The binder covers a mostly β-strand surface of a DUF4469 domain-containing protein from Flavobacterium, together with the adjoining loops. Small polar side chains mix here with acidic, basic and hydrophobic ones. All structures and binding effects below are model predictions, and experiments might show something different.

Target sequence: MKKFETKIINVTLPAANSTVDSTSIKLPDGKVIGIAQVNTGNTSGEIINLSILNNGNEVLSPSDLSFSKQQPGGGFLNSLRPVDFEGGYEYNIRLSAYTPSRANNITVQVLFAVVTNQDSSKC

Starting antibody Fv: VH: EVQLQQFGAELVKPGASVKISCKASGYNFTRSIMDWVKQSHGKSLEWIGDILVSIDETVYNQKFKGKATLTVDKSSSTAYMELRSLTSEDTAIYYCARRVNNRLGHWGQGTSVTVSS VL: DIVMTQSPSSLSVSAGEKVTMSCKSSQSLYNSDSNKNQLAWYQQKPGQPPKLLISGASTRESGVPDRFTGSGSGTDFTLTISSVQAEDLAVYYCQNTLTIYLTFGAGTKLELK

Here is the predicted structure of the unmutated complex.
């Protein structure tokens, strides 16, 4: 029987900055199967690249926040952006904009969906 | 093994430019971040900036905007820093370093830049 | 910018002695999302590049001897060498790892008598 767990990282890109890194956070052991984000402050609709890094290496190439936006109309798991990388390591997020500044801070909440390892030997 | 290869010395005239290199091996350079750090003789370390190699996105310390330009050549796994309009205050050792979670886990041996009239 | 202040600027001790050195930040380096203090220590021996010694304020990097201990939280951090060896002659730098904009302390120079 698989256990399902979520982990959340919050990242704020200051209005005066083109780029920010989150602090590192350890993800639960298991396989990361999906990510999603919600955000505030991107009123211009500018491309803001989201990167996810493990130990200084991207596990996902930079792409706009909208590629990780959860869409209505499906079950929770089917609505996540599908990914396939290992949990149990430390990860951080980099947000990068094309422009050096904006009118507002952009705050992004990124959710990681992890199927954790569980003892299935009893079956 | 992660290695960052820099060459040891550049002697340049005031007002000129210099471009120094840092050749990376032993890890995925194109999916990484490279930092540059200045160390003047007998002084502390100053962060110059970084480059997110995959998309050539640079972040600079404000002090070095207009002075330093960071670039990469992905095909050769080489990072470059160009320093322009050199003065005696630019005389220093310049390190490249691989960024891991806002710390610098691997460093090149440094390139000594000497600016003399 | 986060200002990092180290003290003392230099220490002169005999081999086998215990030393401590201080690093203070202008704002807290604690991040509640990660439950970590975001600070690194570097060792720079003469004629060499800096070497990462401690991350997360207290986690020794691979190959770093047990005599090196990082501690502290918030704005106040220490590096302790429990029994100084001859090869520990170096300048020690702290660095904020909280933000992408890296800042270093001025360093503490360790000399052996």
């Amino acid at each position: 029987m698989k256990k399902f767990e979520t982990k959340i990282i919050n990242v704020t890109l200051p209005a005066a900055n083109s780029t920010v890194d989150s602090t590192s956070i350890k993800l639960p052991d298991g396989k990361v199967i999906g990510i999603a984000q919600v955000n505030t402050g991107n009123t211009s609709g500018e491309i803001i690249n989201l990167s996810i890094l493990n130990n200084g290496n991207e596990v996902l190439s930079p792409s706009d926040l909208s590629f990780s936006k959860q869409q209505p109309g499906g079950g929770f798991l089917n609505s996540l952006r599908p990914v396939d990388f290992e949990g149990g390591y430390e990860y951080n997020i980099r947000l990068s904009a094309y422009t050096p500044s904006r009118a507002n801070n952009i705050t992004v909440q990124v959710l990681f969906a992890v199927v954790t390892n569980q003892d299935s030997s009893k079956c | 093994e992660v290695q960052l290869q820099q060459f040891g010395a550049e002697l340049v005239k005031p007002g000129a430019s210099v471009k120094i290199s840092c050749k990376a091996s032993g890890y995925n350079f194109t999916r990484s971040i490279m930092d540059w750090v200045k160390q003047s003789h007998g002084k502390s370390l100053e962060w110059i900036g970084d480059i997110l190699v995959s998309i050539d996105e640079t972040v600079y310390n404000q002090k070095f905007k207009g002075k330093a330009t960071l670039t990469v050549d992905k095909s050769s796994s080489t990072a470059y820093m160009e320093l322009r309009s050199l003065t005696s205050e630019d005389t220093a050792i310049y390190y490249c370093a691989r960024r891991v979670n806002n710390r610098l886990g691997h460093w090149g041996q440094g390139t000594s830049v000497t600016v003399s009239s | 910018d986060i200002v990092m202040t180290q003290s003392p600027s230099s220490l002169s001790v005999s081999a086998g002695e215990k030393v401590t050195m201080s690093c203070k930040s202008s704002q807290s380096l604690y991040n509640s999302d990660s439950n970590k203090n975001q600070l690194a220590w570097y060792q720079q021996k003469p004629g060499q590049p800096p070497k990462l010694l401690i991350s997360g304020a207290s986690t020794r990097e691979s190959g770093v001897p047990d005599r090196f201990t990082g501690s502290g939280s918030g704005t106040d951090f220490t590096l302790t060498i429990s029994s100084v060896q001859a090869e520990d002659l170096a300048v020690y730098y702290c660095q904020n790892t909280l933000t992408i904009y890296l800042t270093f302390g001025a360093g503490t120079k360790l000399e052996l008598k």

Numbering is sequential along each chain. Binder residues are marked HC (heavy chain) or LC (light chain), and unmarked residues belong to the target. Each variant is compared with the template, the best design so far, which at first is the starting antibody.

## HC R98L

Is the HC R98L variant predicted to bind worse than the template?

Result: Yes, far worse. In CDR-H3, the arginine hydrogen-bonds to the target's N57 and the backbone of N55. Leucine's side chain cannot make such bonds, and the model finds no reliable placement for the variant. This suggests that the arginine anchors the binder to this polar patch.

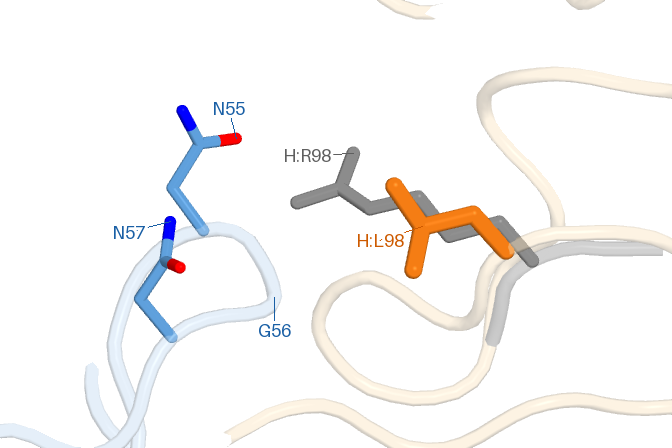
HC R98L beside N55, G56 and N57, with the old side chain gray, the new one orange and target residues blue. Only one of the repeated predictions is pictured each time, with dashes for its possible hydrogen bonds; some don't hold up in repeat predictions, and the text doesn't count them.

## HC S54F

Evaluate HC S54F: is it a better, worse or equivalent binder in the model?

Result: Equivalent. This CDR-H2 position trades a hydrogen bond to E58 for aromatic packing against P62 and L65. Light-chain contacts with T23 and N17 also disappear, so gains and losses may cancel.

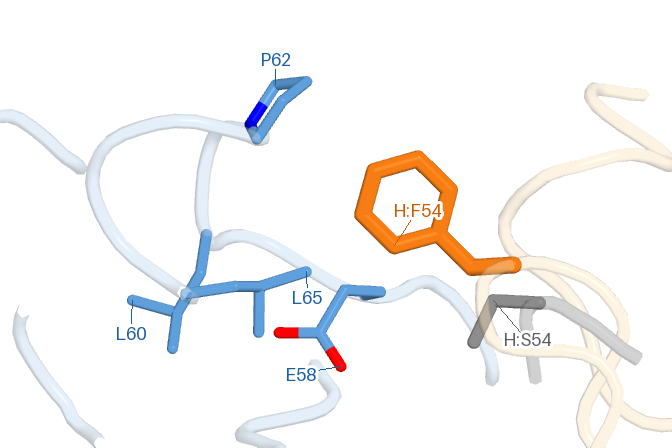
HC S54F with target E58, L60, P62 and L65.

## HC Y27L, HC L52N and HC S54G

With HC Y27L, HC L52N and HC S54G, would the binder be expected to hold on more firmly?

Result: No, far less firmly, and its position becomes uncertain. In the template, HC Y27 only grazes N57, HC L52 rests on P62 and HC S54 bonds to E58. Weakening both CDR-H2 contacts could be responsible, but so could disturbing CDR-H1. No single change can be blamed.

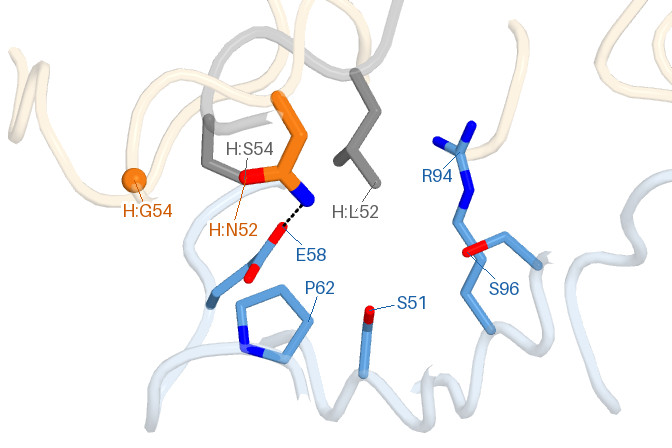
HC L52N and HC S54G near target E58, P62 and R94.

## LC D33N

Does LC D33N make predicted binding worse?

Result: No, it is better, and this variant becomes the template. The CDR-L1 aspartate merely brushes N10 and I25, whereas asparagine packs against I9 and I25. The side chains are similar in size, so the neutral amide probably helps by being easier to bury beside isoleucines.

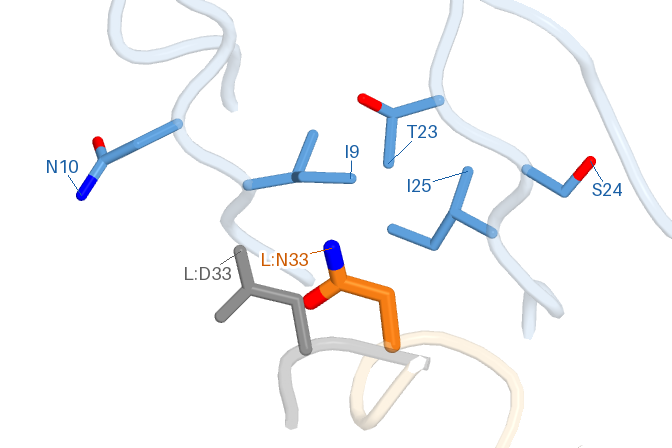
LC D33N with target I9, N10 and I25.

## HC E57T

How does the model rate HC E57T: better, worse or equivalent?

Result: Better, and the change is carried forward. The CDR-H2 glutamate touches and hydrogen-bonds to S96, while threonine lies against Y98. HC I55 gains packing on N49 and LC L98 on T23, though LC N33 loses I9. A short, neutral side chain may fit this uncharged patch more comfortably, even at the cost of a hydrogen bond.

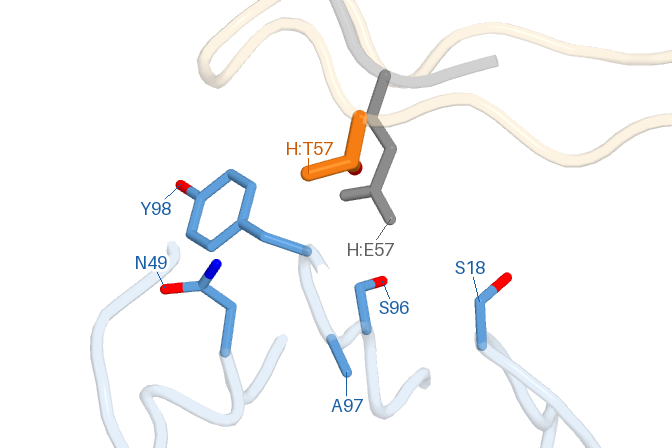
HC E57T with target N49, S96 and Y98.

## HC N28G

Would HC N28G give a firmer computed hold?

Result: No, about as firm as before. Asparagine and glycine alike make only glancing contact with N57, so this CDR-H1 side chain appears to contribute little. LC I100 picks up R94 without evident benefit.

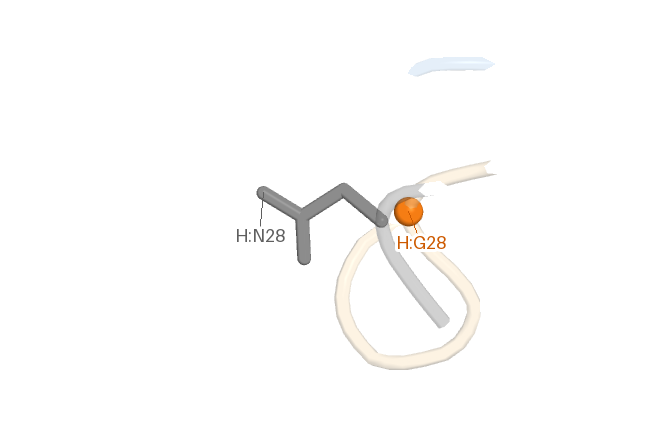
HC N28G, with no target residue close enough to draw.

## LC I100M

Is LC I100M expected to bind worse than the template?

Result: No, they are comparable. In CDR-L3, methionine keeps isoleucine's packing on T19 and D21 and adds V20. HC R99 gains a salt bridge to D21 and LC Y101 a hydrogen bond to N17, while LC L98 leaves T23. The added contacts bring no predicted advantage.

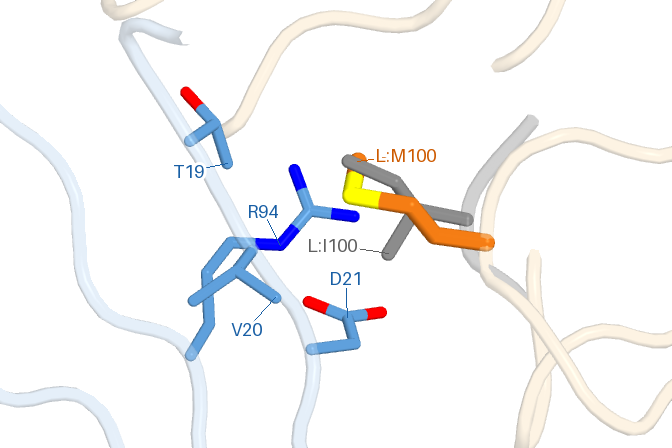
LC I100M with target T19, V20 and D21.

## HC R31H

Evaluate HC R31H: is predicted binding better, worse or equivalent?

Result: Equivalent. Histidine gives up arginine's salt bridge to E58 and hydrogen bond to S61. It retains the packing and backbone-to-backbone bond with E58 and adds a hydrogen bond to that residue. The backbone pairing in CDR-H1 may matter more than the charge.

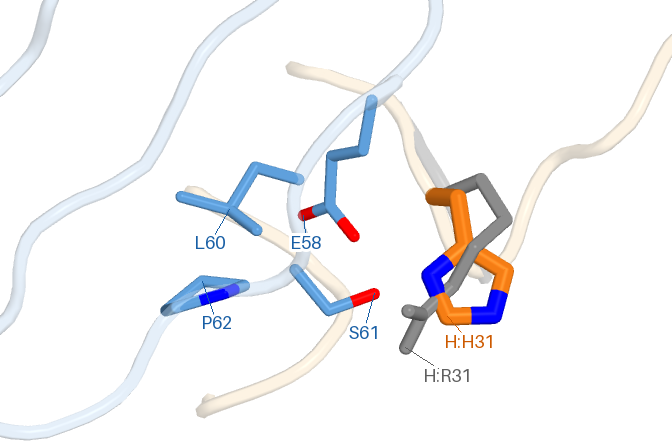
HC R31H with target E58, S61 and P62.

## HC I33F, LC L98S and LC Y101F

Would HC I33F, LC L98S and LC Y101F together tighten the modelled grip?

Result: No, it is far looser. HC F33 packs on L53 and R94, where isoleucine touches L53. LC S98 loses most of leucine's contact with T23, and LC F101 stays as marginal as tyrosine near N17 and T19. HC S32 even gains hydrogen bonds to G56 and N57. Crowding by the new heavy-chain ring or poorer CDR-L3 support is possible, but the contacts do not explain so large a drop.

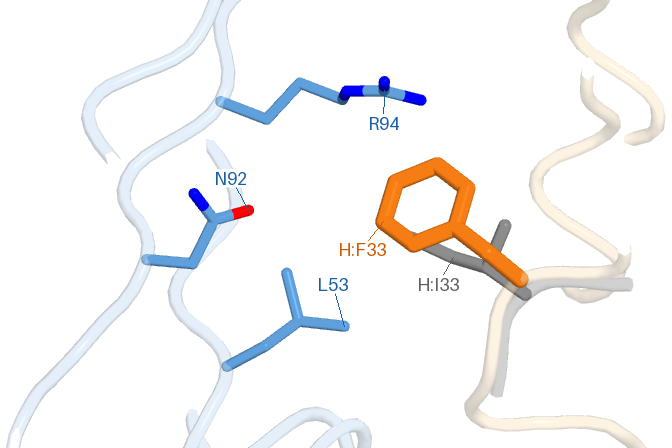
HC I33F with target L53, N92 and R94.

## HC L52V

Is HC L52V a worse binder in the model?

Result: No, it is comparable. In this template, the leucine only skims S51, E58 and P62, and valine similarly skims E58, P62 and R94. Contacts shuffle elsewhere, but this loosely packed position seems to tolerate a smaller hydrophobic residue.

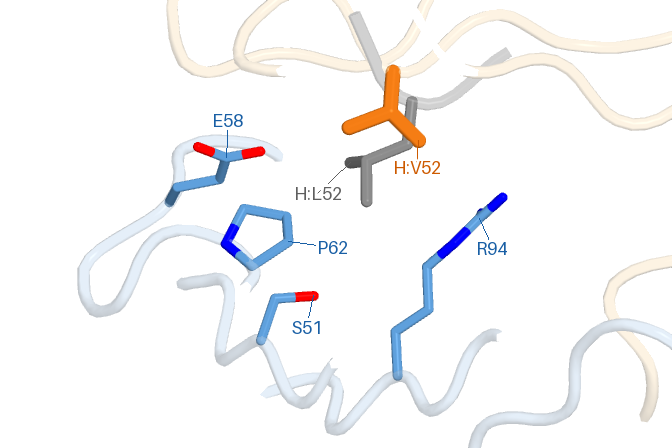
HC L52V with target S51, E58, P62 and R94.

## HC T58D

Is HC T58D computed to be better, worse or equivalent?

Result: Equivalent. Either side chain scarcely reaches S18, so the added charge in CDR-H2 probably stays exposed to water. LC Y101 again finds a hydrogen bond to N17 without a net gain.

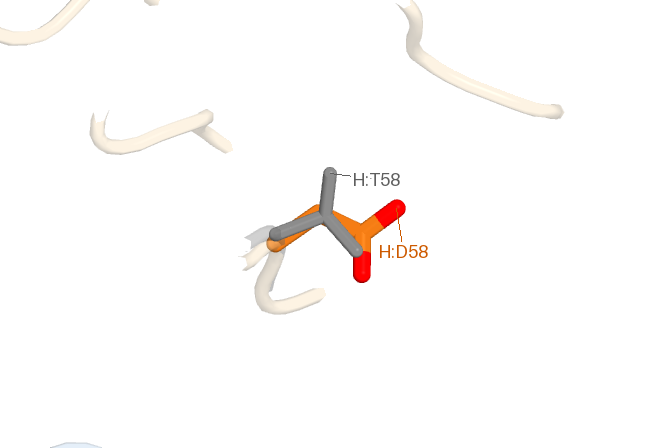
HC T58D, with no target residue near enough to show.

## HC V59Q, HC R99S and LC Y101Q

Given HC V59Q, HC R99S and LC Y101Q, would the predicted hold be firmer?

Result: No, much the same. HC Q59 packs on V20 instead of T19, and LC Q101 has no lasting target contact. HC S99 removes a positive charge near the positive R94, which should relieve repulsion. Contacts grow around E90 and recede at T23 and S24, so any benefit may be offset.

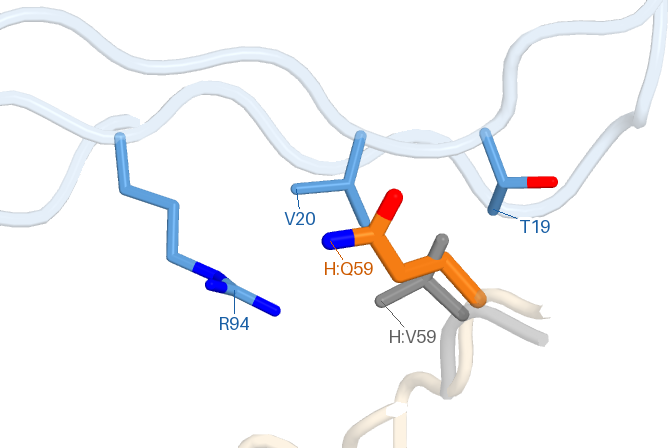
HC V59Q with target T19, V20 and R94.

## HC L52I

Does HC L52I leave modelled binding worse?

Result: No, it is comparable. Isoleucine replaces leucine's faint contacts with packing on R94. LC N33 regains I9, while HC T57 loses Y98. As with valine, reshaping this hydrophobic side chain appears to matter little.

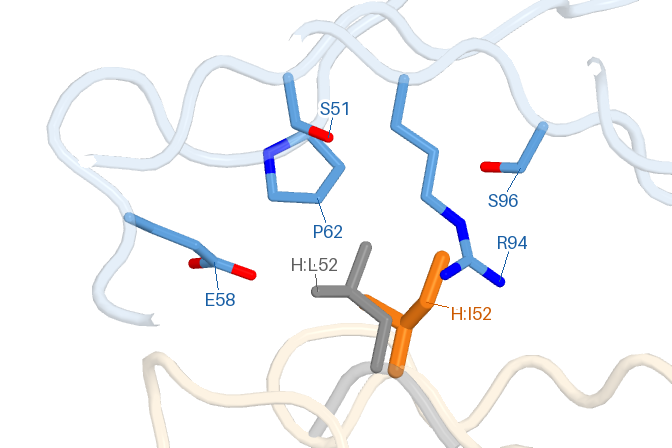
HC L52I with target S51, P62 and R94.

## HC S54Q

Evaluate HC S54Q: better, worse or equivalent by prediction?

Result: Equivalent. Glutamine preserves serine's hydrogen bond to E58, adds another to S61, and packs against E58 and P62. The cost of immobilizing a long, flexible side chain may consume what it gains.

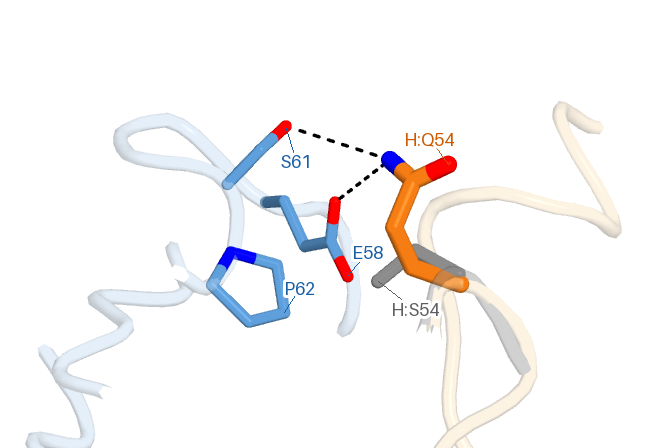
HC S54Q with target E58, S61 and P62.

## HC I33V, HC S54H and LC S34N

With HC I33V, HC S54H and LC S34N, would the binder be predicted to grip more firmly?

Result: No, about as firmly. HC V33 packs on R94 rather than L53. HC H54 keeps the bond to E58 and adds packing on E58 and P62. LC N34 exchanges contact with S24 for a hydrogen bond to E90. The combination is tolerated, although individual effects could be cancelling.

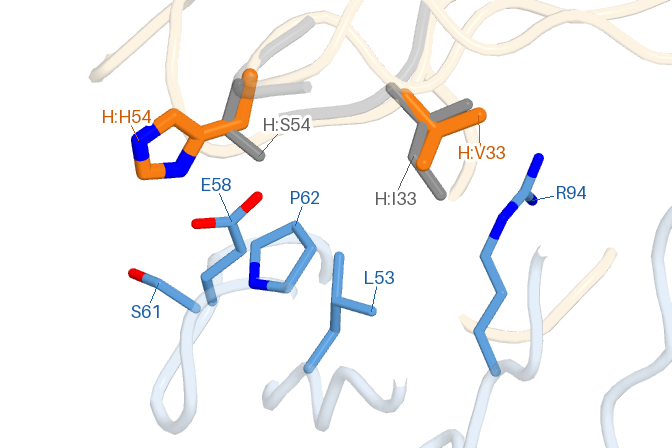
HC S54H and HC I33V with target L53, E58, P62 and R94.

## HC N28T, HC R31K and LC I100P

Is the variant with HC N28T, HC R31K and LC I100P predicted to bind worse?

Result: No, it is better, and all three changes are kept. HC T28 makes no stable target contact. HC K31 retains the backbone pairing and packing with E58, but loses the salt bridge and the bond to S61. LC P100 packs along V20, D21 and S22, where isoleucine covers T19 and D21. HC V59 also shifts to V20, HC R98 packs on G56, and HC N102 bonds to S22. Proline may stiffen CDR-L3 in a helpful shape, but no variant isolates its effect.

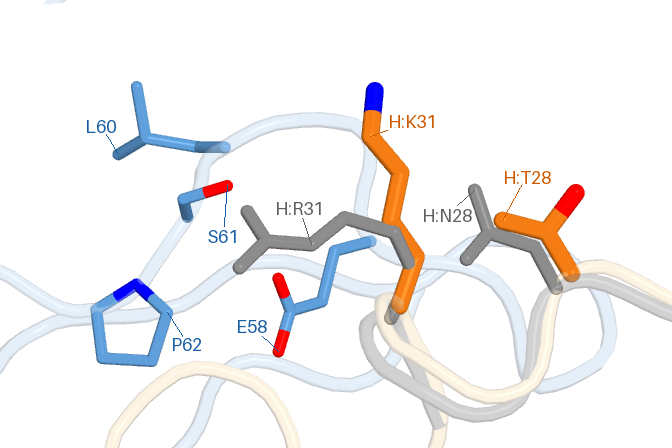
HC R31K and HC N28T, with target E58, L60, S61 and P62.

## What the target wants

The best design carries HC N28T, HC R31K, HC E57T, LC D33N and LC I100P. It is predicted to bind far better than the starting antibody, with a confidently modelled interface.

Final sequence: VH: EVQLQQFGAELVKPGASVKISCKASGYTFTKSIMDWVKQSHGKSLEWIGDILVSIDTTVYNQKFKGKATLTVDKSSSTAYMELRSLTSEDTAIYYCARRVNNRLGHWGQGTSVTVSS VL: DIVMTQSPSSLSVSAGEKVTMSCKSSQSLYNSNSNKNQLAWYQQKPGQPPKLLISGASTRESGVPDRFTGSGSGTDFTLTISSVQAEDLAVYYCQNTLTPYLTFGAGTKLELK

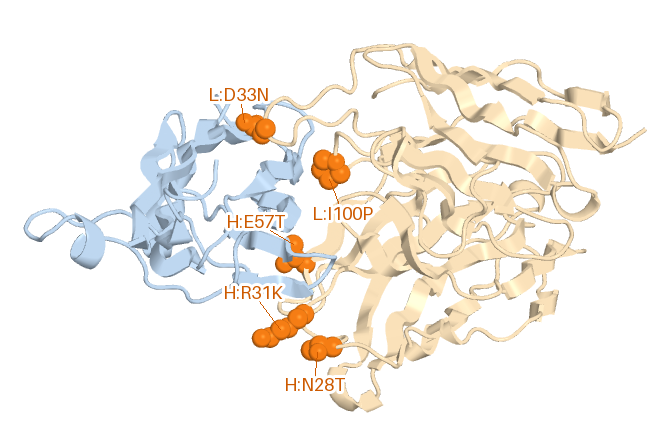
The final complex, with the target pale blue, the binder pale orange and the changed side chains as orange spheres.

The predictions favor keeping HC R98, whose long side chain donates hydrogen bonds to N55 and N57. They favor neutral residues at LC 33, beside I9 and I25, and at HC 57, where threonine outperforms glutamate. At HC 31, arginine, histidine and lysine all preserve the backbone pairing with E58.

The final model also has complementary charges, with HC D50 against R94 and LC K36 against E90, though neither is tested by a change. HC I33 covers L53 and R94, HC L52 and HC I55 cover P62, and HC V59, LC P100 and LC Y101 gather around V20. Aliphatic residues suit HC 52, while HC 28, HC 54 and HC 58 tolerate the single changes tried.

The predictions argue against leucine at HC 98. They also disfavor combining polar HC N52 with HC G54 and HC L27, or bulky HC F33 with LC S98 and LC F101, although the culprit in each set is unknown. Extra contacts alone often leave predicted binding unchanged, and the clearest gains from single changes come from replacing acidic side chains that face uncharged target surface.